# Mutating an antibody against a Polyangium XRE regulator

A lone tryptophan, set in a helix, was the most distinctive residue of the site explored here on an XRE family transcriptional regulator from Polyangium. The binder was an antibody Fv. Every structure and every verdict on binding came from computation, not measurement.

Target sequence: MSEHDQDHDKTPDSLPPVLSTEQADRVRRALAPVVASRGLWQMADAIGYAPMYVQAFLRGQLACTLHFATCVAHALDVDLDALVRGGGP

Starting antibody: VH: QVQLVQSGAEVKKPGASVKVSCKGSGYTYRELIYHWVRQAPGQRLEWIGEIFFDYSVAKYNQKFKGRVTLTVDISASTAYMELSSLRSEDTAVYYCARAPLRSSPRRFKEIWGQGTLVTVSS VL: DVVMTQSPLSLPVTPGEPASISCRSSQSLLDFDGPNSPNWYLQKPGQSPQLLIYGAFYRASGVPDRFSGSGSGTDFTLKISRVEAEDVGVYYCMQYLDEPKTFGQGTKVEIK

Here is the predicted structure of the unmutated complex.
Amino acid sequence: MSEHDQDHDKTPDSLPPVLSTEQADRVRRALAPVVASRGLWQMADAIGYAPMYVQAFLRGQLACTLHFATCVAHALDVDLDALVRGGGP
Amino acid sequence: QVQLVQSGAEVKKPGASVKVSCKGSGYTYRELIYHWVRQAPGQRLEWIGEIFFDYSVAKYNQKFKGRVTLTVDISASTAYMELSSLRSEDTAVYYCARAPLRSSPRRFKEIWGQGTLVTVSS
Amino acid sequence: DVVMTQSPLSLPVTPGEPASISCRSSQSLLDFDGPNSPNWYLQKPGQSPQLLIYGAFYRASGVPDRFSGSGSGTDFTLKISRVEAEDVGVYYCMQYLDEPKTFGQGTKVEIK
Repeated sequence: MSEHDQDHDKTPDSLPPVLSTEQADRVRRALAPVVASRGLWQMADAIGYAPMYVQAFLRGQLACTLHFATCVAHALDVDLDALVRGGGP
Repeated sequence: QVQLVQSGAEVKKPGASVKVSCKGSGYTYRELIYHWVRQAPGQRLEWIGEIFFDYSVAKYNQKFKGRVTLTVDISASTAYMELSSLRSEDTAVYYCARAPLRSSPRRFKEIWGQGTLVTVSS
Repeated sequence: DVVMTQSPLSLPVTPGEPASISCRSSQSLLDFDGPNSPNWYLQKPGQSPQLLIYGAFYRASGVPDRFSGSGSGTDFTLKISRVEAEDVGVYYCMQYLDEPKTFGQGTKVEIK
């Protein structure tokens, strides 16, 4: 059992934090060329998400959770804040 | 081992509605997707729709537009499919299936329910 | 809708022999650097479908390595390198590049 993802068990109104559509688009724009060059399988493995999920995200079919963006940032070896905010150096 | 348990067989008249439940064993905050598929006797599998469990965002096969509703109850670890305005051609076994959104490619799997026979007859 | 066409529709097999099932899509399933689908499912007699292959090539967890997927564009193949008696049932391909997700007609594999 161990729902160690959260301190509280069975929180029906608790959903994973999602980024804004603009932030999600920035993550998508950063990830798409790397997937195209290095391969979907390799990048999905590095991100820790199913290839089908990564494809659906890149096609704009899914919102971007904070956890997913964090995993993308890690796989790309970039700062999460820079990834989701886009403009900032 | 996680198992999906669907509600029991149903007999309905044309024009009625049916709501099929699909319960996972145990509770989790994992990102999940539930798919609903049906199989009429002797026919191929047919996709009804899918719902991203944690987001309650559903997508539907337009063939069922306006007649199908997919919902979830996160606290009960249960997904639901409601089909309204039933017709005799809706007689089928209805399956739910679940896949994790967070999974390494090599560990990816889908878990299927046992199926629910819905019979629509006068 | 994308039409998935399987052949053969019936495939009698002898245990120990290879088997091959074809699936053709009415439009390309390419996405990014390769196809995003089809998935391949086996429905054993009296059972729910089970996932064998997803994303055209990738074995789902727990699926024996005698199953493999190949293909590109519109033409895809599921191969069973050495058929076993437990492999009987109906095999379906499914595409999920475009909505609605659609299945092939099924290929019934049975022991000769």

H: and L: mark heavy- and light-chain residues, numbered sequentially along each chain; unprefixed residues belong to the target. Each mutant was compared with its parent sequence, the best design so far.

## 1. H:R102→S / L:Y58→N

These mutations shortened side chains in CDR-H3 and CDR-L2 of the starting antibody, which could not be placed reliably on the target. The mutant ranked lower and was dropped. Its placement was also uncertain, so no contacts could explain the result.

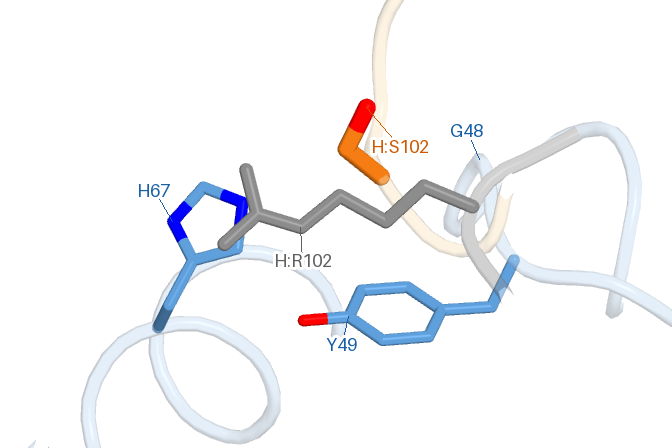
H:R102→S beside G48, Y49 and H67, with the old side chain gray, the new one orange and target residues blue. The close-ups each come from a single predicted structure, whose polar contacts are dashed; the discussion ignores those that don't recur across predictions.

## 2. H:S56→R / H:S103→V

Serines in CDR-H2 and CDR-H3, with no assignable contacts, became arginine and valine. The mutant ranked higher and became the parent sequence. H:V103 formed backbone-to-backbone hydrogen bonds with G48 and A50, while H:R56 found no consistent partner. Valine favors extended backbones and may have shaped the loop for this pairing, although neither mutation was tested alone.

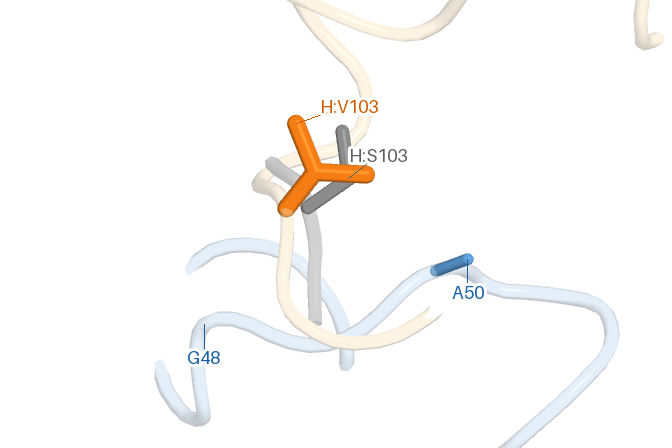
H:S103→V with G48 and A50.

## 3. H:E31→K / H:R102→S

H:E31 had rested against Y49 and hydrogen-bonded to it; H:R102 had lain against Y49 and H67, hydrogen-bonding to the histidine. With lysine and serine in their places, the antibody was predicted to bind far more weakly. It no longer had a dependable pose. Reversing one charge and removing a long arginine may together have dismantled the grip around Y49.

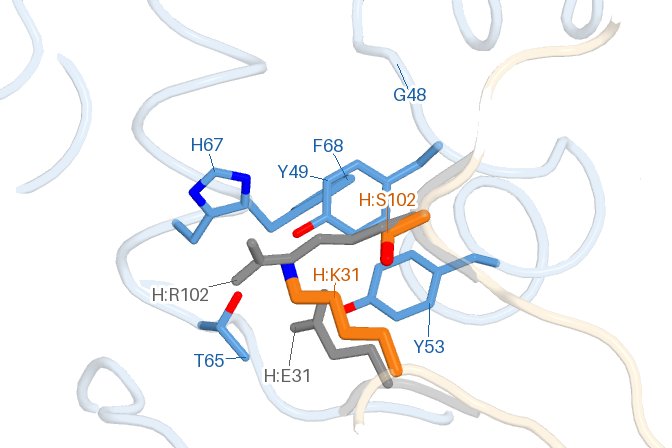
H:E31→K / H:R102→S laid onto the earlier pose, near Y49, Y53 and H67.

## 4. H:Y55→Q

Glutamine replaced a CDR-H2 tyrosine that had touched Y53 and T65 and hydrogen-bonded to Y53. This mutation was predicted to stabilize the complex greatly and was carried forward. H:Q55 kept a hydrogen bond to Y53, settled against L62 and A63, and bonded to the backbone of A63. Its slim, flexible side chain probably brought an amide to backbone that a rigid ring could not engage.

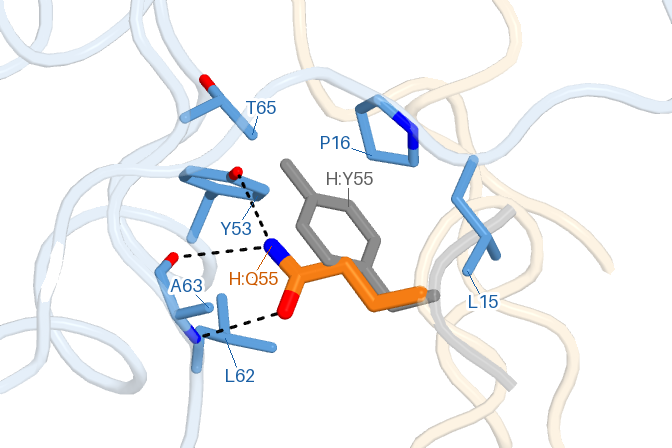
H:Y55→Q among Y53, L62, A63 and T65.

## 5. H:F52→W / L:S37→F

Both side chains grew: H:F52 had nestled against Y53, A56 and L62, whereas L:S37 had no regular partner. The mutant ranked below its parent sequence. H:W52 touched the same residues, and L:F37 added no contact. Elsewhere, H:R30 traded a hydrogen bond to the S14 backbone for contact with T11, L:D31 lost its bond to Q55, and L:F32 left V35. The added bulk may have displaced neighboring loops.

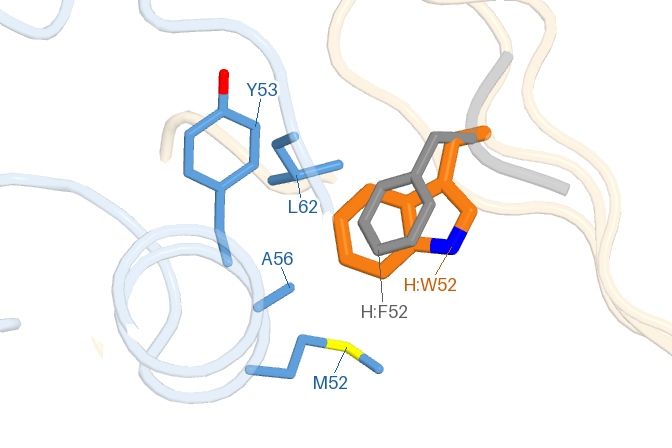
H:F52→W with M52, Y53, A56 and L62.

## 6. H:F52→W / L:D33→Y

The same tryptophan mutation, facing Y53, A56 and L62, was paired with tyrosine at L:D33, which had touched G39. Predicted binding was essentially unchanged, and the parent sequence stayed. H:W52 additionally reached M52, and L:Y33 lay against A32, V35 and L58. Gains elsewhere, including a hydrogen bond from H:D54 to Y53, may have been offset as H:I33 left M52 and L:F32 left V35.

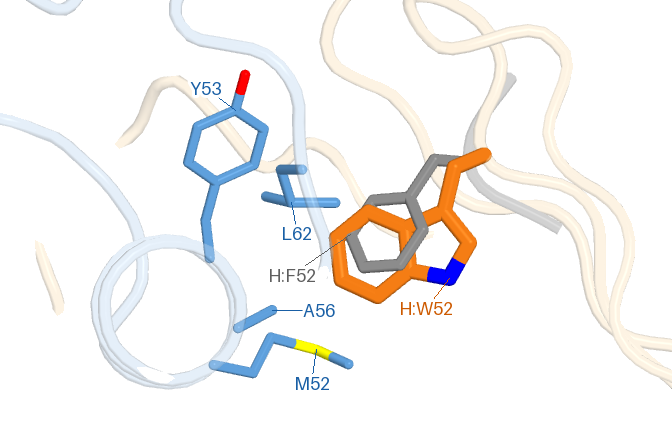
H:F52→W beside M52, Y53, A56 and L62.

## 7. L:Y58→R / L:L97→E

Charged residues replaced L:Y58, which had leaned on the target's tryptophan, W41, and L:L97, which had only grazed R59. The mutant was predicted to bind more tightly and became the parent sequence. L:R58 still lay against W41, while L:E97 made no lasting contact. Arginine might have formed a cation–π interaction with the indole, or glutamate might have suited the charge near R59; their contributions were not separated.

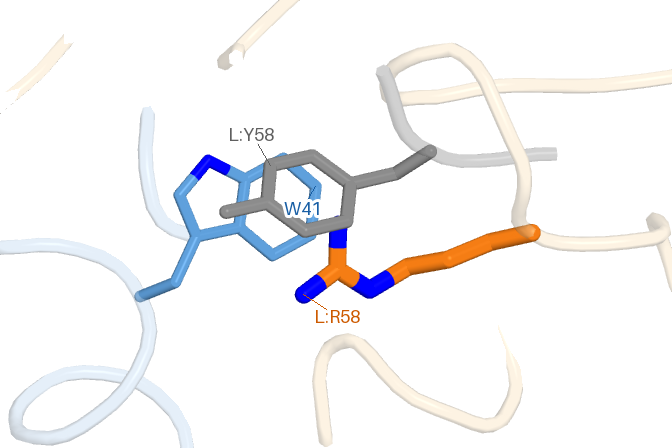
L:Y58→R beside W41.

## 8. L:S37→F

This CDR-L1 serine, still without a regular partner, was now mutated alone. The ranking hardly moved, and the mutation was not kept. L:F37 did not engage the target either. H:S104 lost its hydrogen bond to D45, and H:P105 parted from W41 and A44, apparently at little net cost.

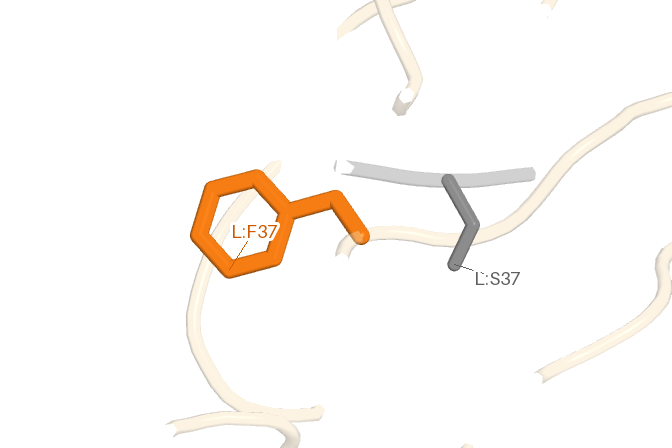
L:S37→F, with no target residue near enough to draw.

## 9. H:K59→Y / H:L101→Y

Tyrosines replaced H:K59, which had brushed Q61, and H:L101, which had fitted against M52 and Y53 while pairing its backbone with A50. The mutant ranked far lower. H:Y59 did hydrogen-bond to the Q61 backbone, and H:R56 gained a salt bridge to D13. H:Y101 kept A50 and Y53 but exchanged M52 for Y49. Meanwhile, H:E31 lost its bond to Y49, H:I33 left M52 and H:Q55 left L62. The new contacts probably could not repay this disturbance of the central ones.

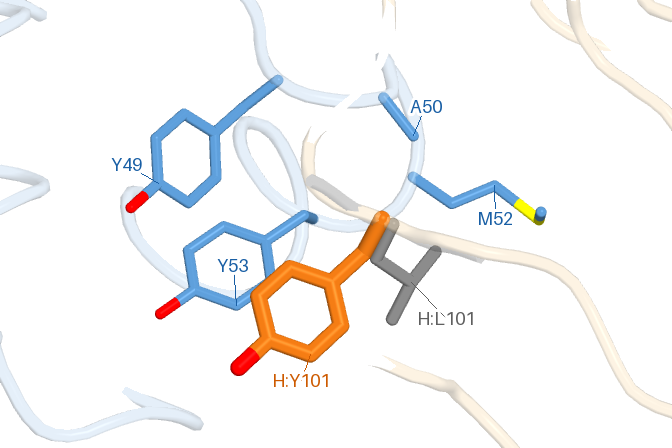
H:L101→Y among Y49, A50, M52 and Y53.

## 10. L:F32→E

Glutamate replaced a phenylalanine that had covered S37, R38 and G39. Predicted stability stayed about level, so the parent sequence was retained. L:E32 had no persistent contact, while H:E31 gained one with Y53. The ring had probably contributed little, despite sitting at the interface.

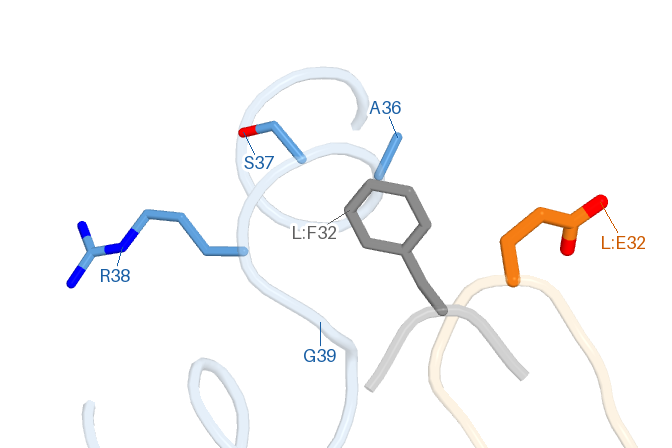
L:F32→E near A36, S37, R38 and G39.

## 11. L:D33→Y

Tyrosine returned at this position, now alone. In the current parent sequence, L:D33 had touched W41 and hydrogen-bonded to the Q42 backbone. The mutation was predicted to destabilize the complex severely. L:Y33 again lay against A32, V35 and L58, this time also pairing its backbone with L40. Mutant 6 had tolerated it, perhaps because the aspartate then had only a G39 contact to lose, or because H:W52 compensated.

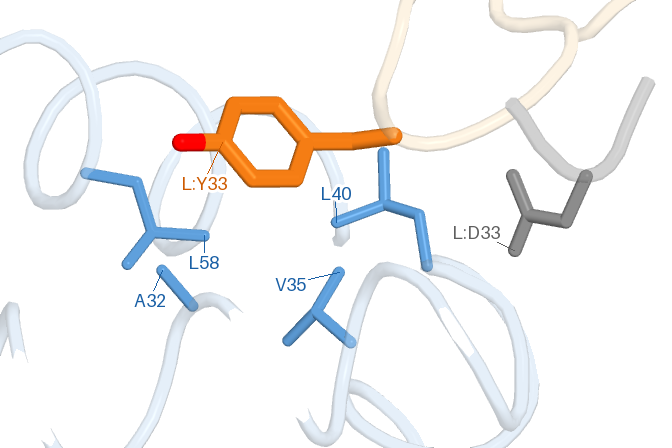
L:D33→Y with A32, V35, L40 and L58, the old binder laid onto the new pose.

## 12. L:N36→M / L:K101→F

Hydrophobic residues replaced L:N36, which had flanked W41, and L:K101, which had skimmed M52. Weaker binding was predicted. L:M36 lost hold of the target, L:F101 scarcely reached Q55, and L:R58 came away from W41. The heavy chain gained contacts with Y49 and Y53, but H:E31 lost its bond to Y49 and H:L101 left M52. Loosening the cluster around W41 was one plausible cause.

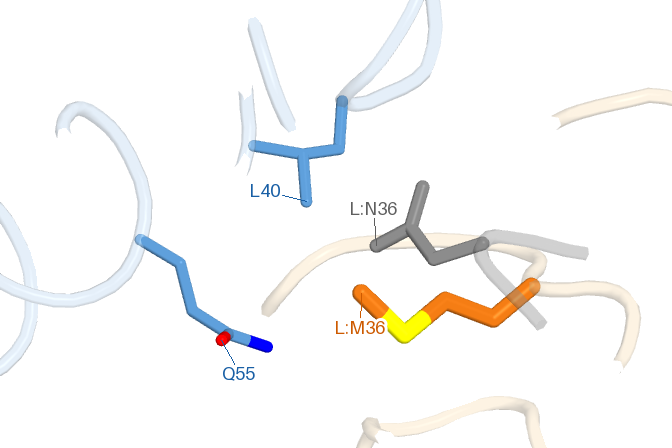
L:N36→M near L40 and Q55, the old binder laid onto the new pose.

## 13. H:Y27→F

This mutation removed only a hydroxyl from a CDR-H1 residue with no sustained target contact. The mutant ranked far below the parent sequence. H:F27 also stayed off the target, while H:S104 lost D45 and H:P105 lost W41 and A44. Mutant 8 had absorbed those same losses, so the contacts did not explain the drop. The hydroxyl may have supported the antibody's own loop structure.

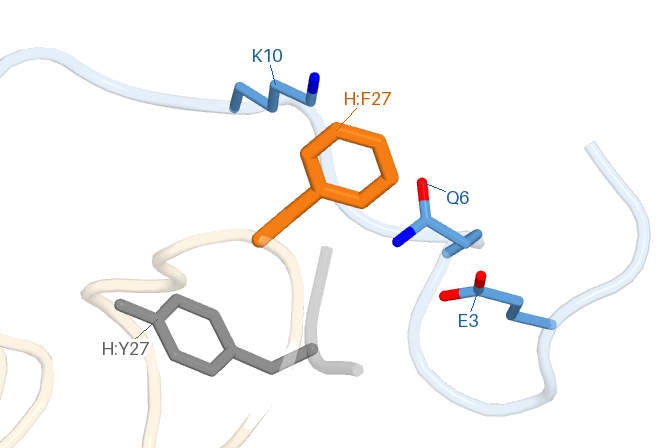
H:Y27→F with E3, Q6 and K10, the old binder laid onto the new pose.

## 14. H:F52→W / H:L101→V

H:F52, against Y53, A56 and L62, was enlarged, while H:L101, against M52 and Y53 and bonded to A50, was shortened. The pair was predicted to weaken binding sharply. H:V101 kept A50 and Y53 but lost M52, which H:W52 now touched, and H:E31 lost its bond to Y49. Both tyrosine and valine had thus given up leucine's contact with M52, suggesting a need for its shape, though neither was tested alone.

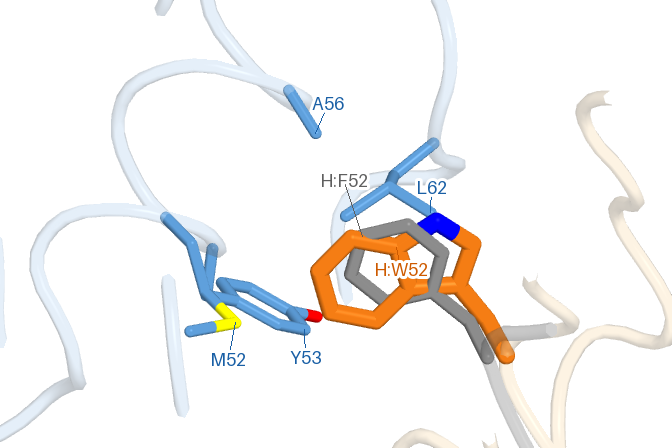
H:F52→W among M52, Y53, A56 and L62.

## 15. H:Q55→W / H:R106→K

Tryptophan replaced the glutamine that had engaged Y53, L62 and A63, and lysine replaced an arginine salt-bridged to D45. The ranking fell steeply. H:W55 lay against P16, Y53 and T65 without glutamine's hydrogen bonds, and H:K106 no longer held D45 despite keeping the charge. Either loss of polar pairing could have been responsible.

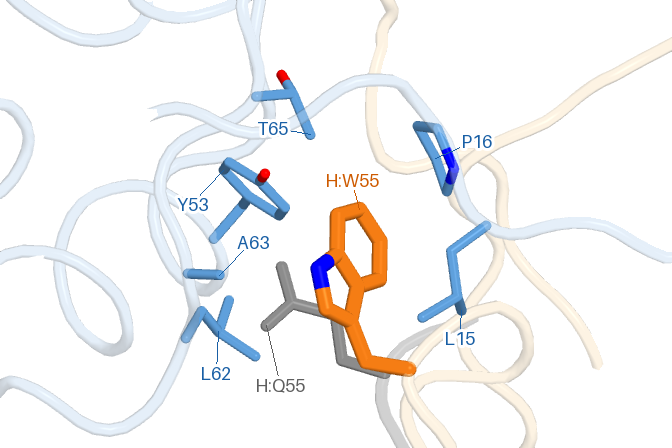
H:Q55→W with P16, Y53, L62, A63 and T65.

## The best design and what the target favored

Mutant 7 remained the best and ranked far above the start, carrying H:Y55→Q / H:S56→R / H:S103→V / L:Y58→R / L:L97→E. Its interface was predicted with confidence.

Final antibody: VH: QVQLVQSGAEVKKPGASVKVSCKGSGYTYRELIYHWVRQAPGQRLEWIGEIFFDQRVAKYNQKFKGRVTLTVDISASTAYMELSSLRSEDTAVYYCARAPLRVSPRRFKEIWGQGTLVTVSS VL: DVVMTQSPLSLPVTPGEPASISCRSSQSLLDFDGPNSPNWYLQKPGQSPQLLIYGAFRRASGVPDRFSGSGSGTDFTLKISRVEAEDVGVYYCMQYEDEPKTFGQGTKVEIK

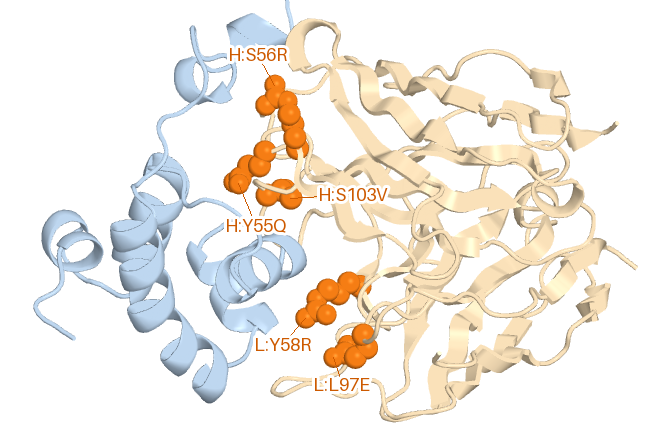
The final complex, with the target pale blue, the binder pale orange and side chains differing from the start as orange spheres.

The predictions favored a CDR-H3 that paired its backbone with G48 and A50 through H:L101 and H:V103, with the leucine against M52 and Y53. Around it, H:E31 and H:R102 held Y49, H:P105 met W41, and H:R106 supplied an arginine for D45. In CDR-H2, phenylalanine sufficed at H:52 for the Y53, A56 and L62 patch. The clearest single gain was glutamine at H:55, whose amide reached Y53 and the A63 backbone.

On the light chain, the favored arrangement surrounded W41 with small polar L:D33 and L:N36, aromatic L:Y54 and cationic L:R58, while L:32 and L:37 tolerated the single mutations tried.

The predictions argued against aromatic rings at H:55, tyrosine at L:33 once the aspartate engaged W41 and Q42, and removing the hydroxyl of H:Y27. Less directly, paired mutations warned against resizing H:L101 or replacing H:E31, H:R102, H:R106 or L:N36.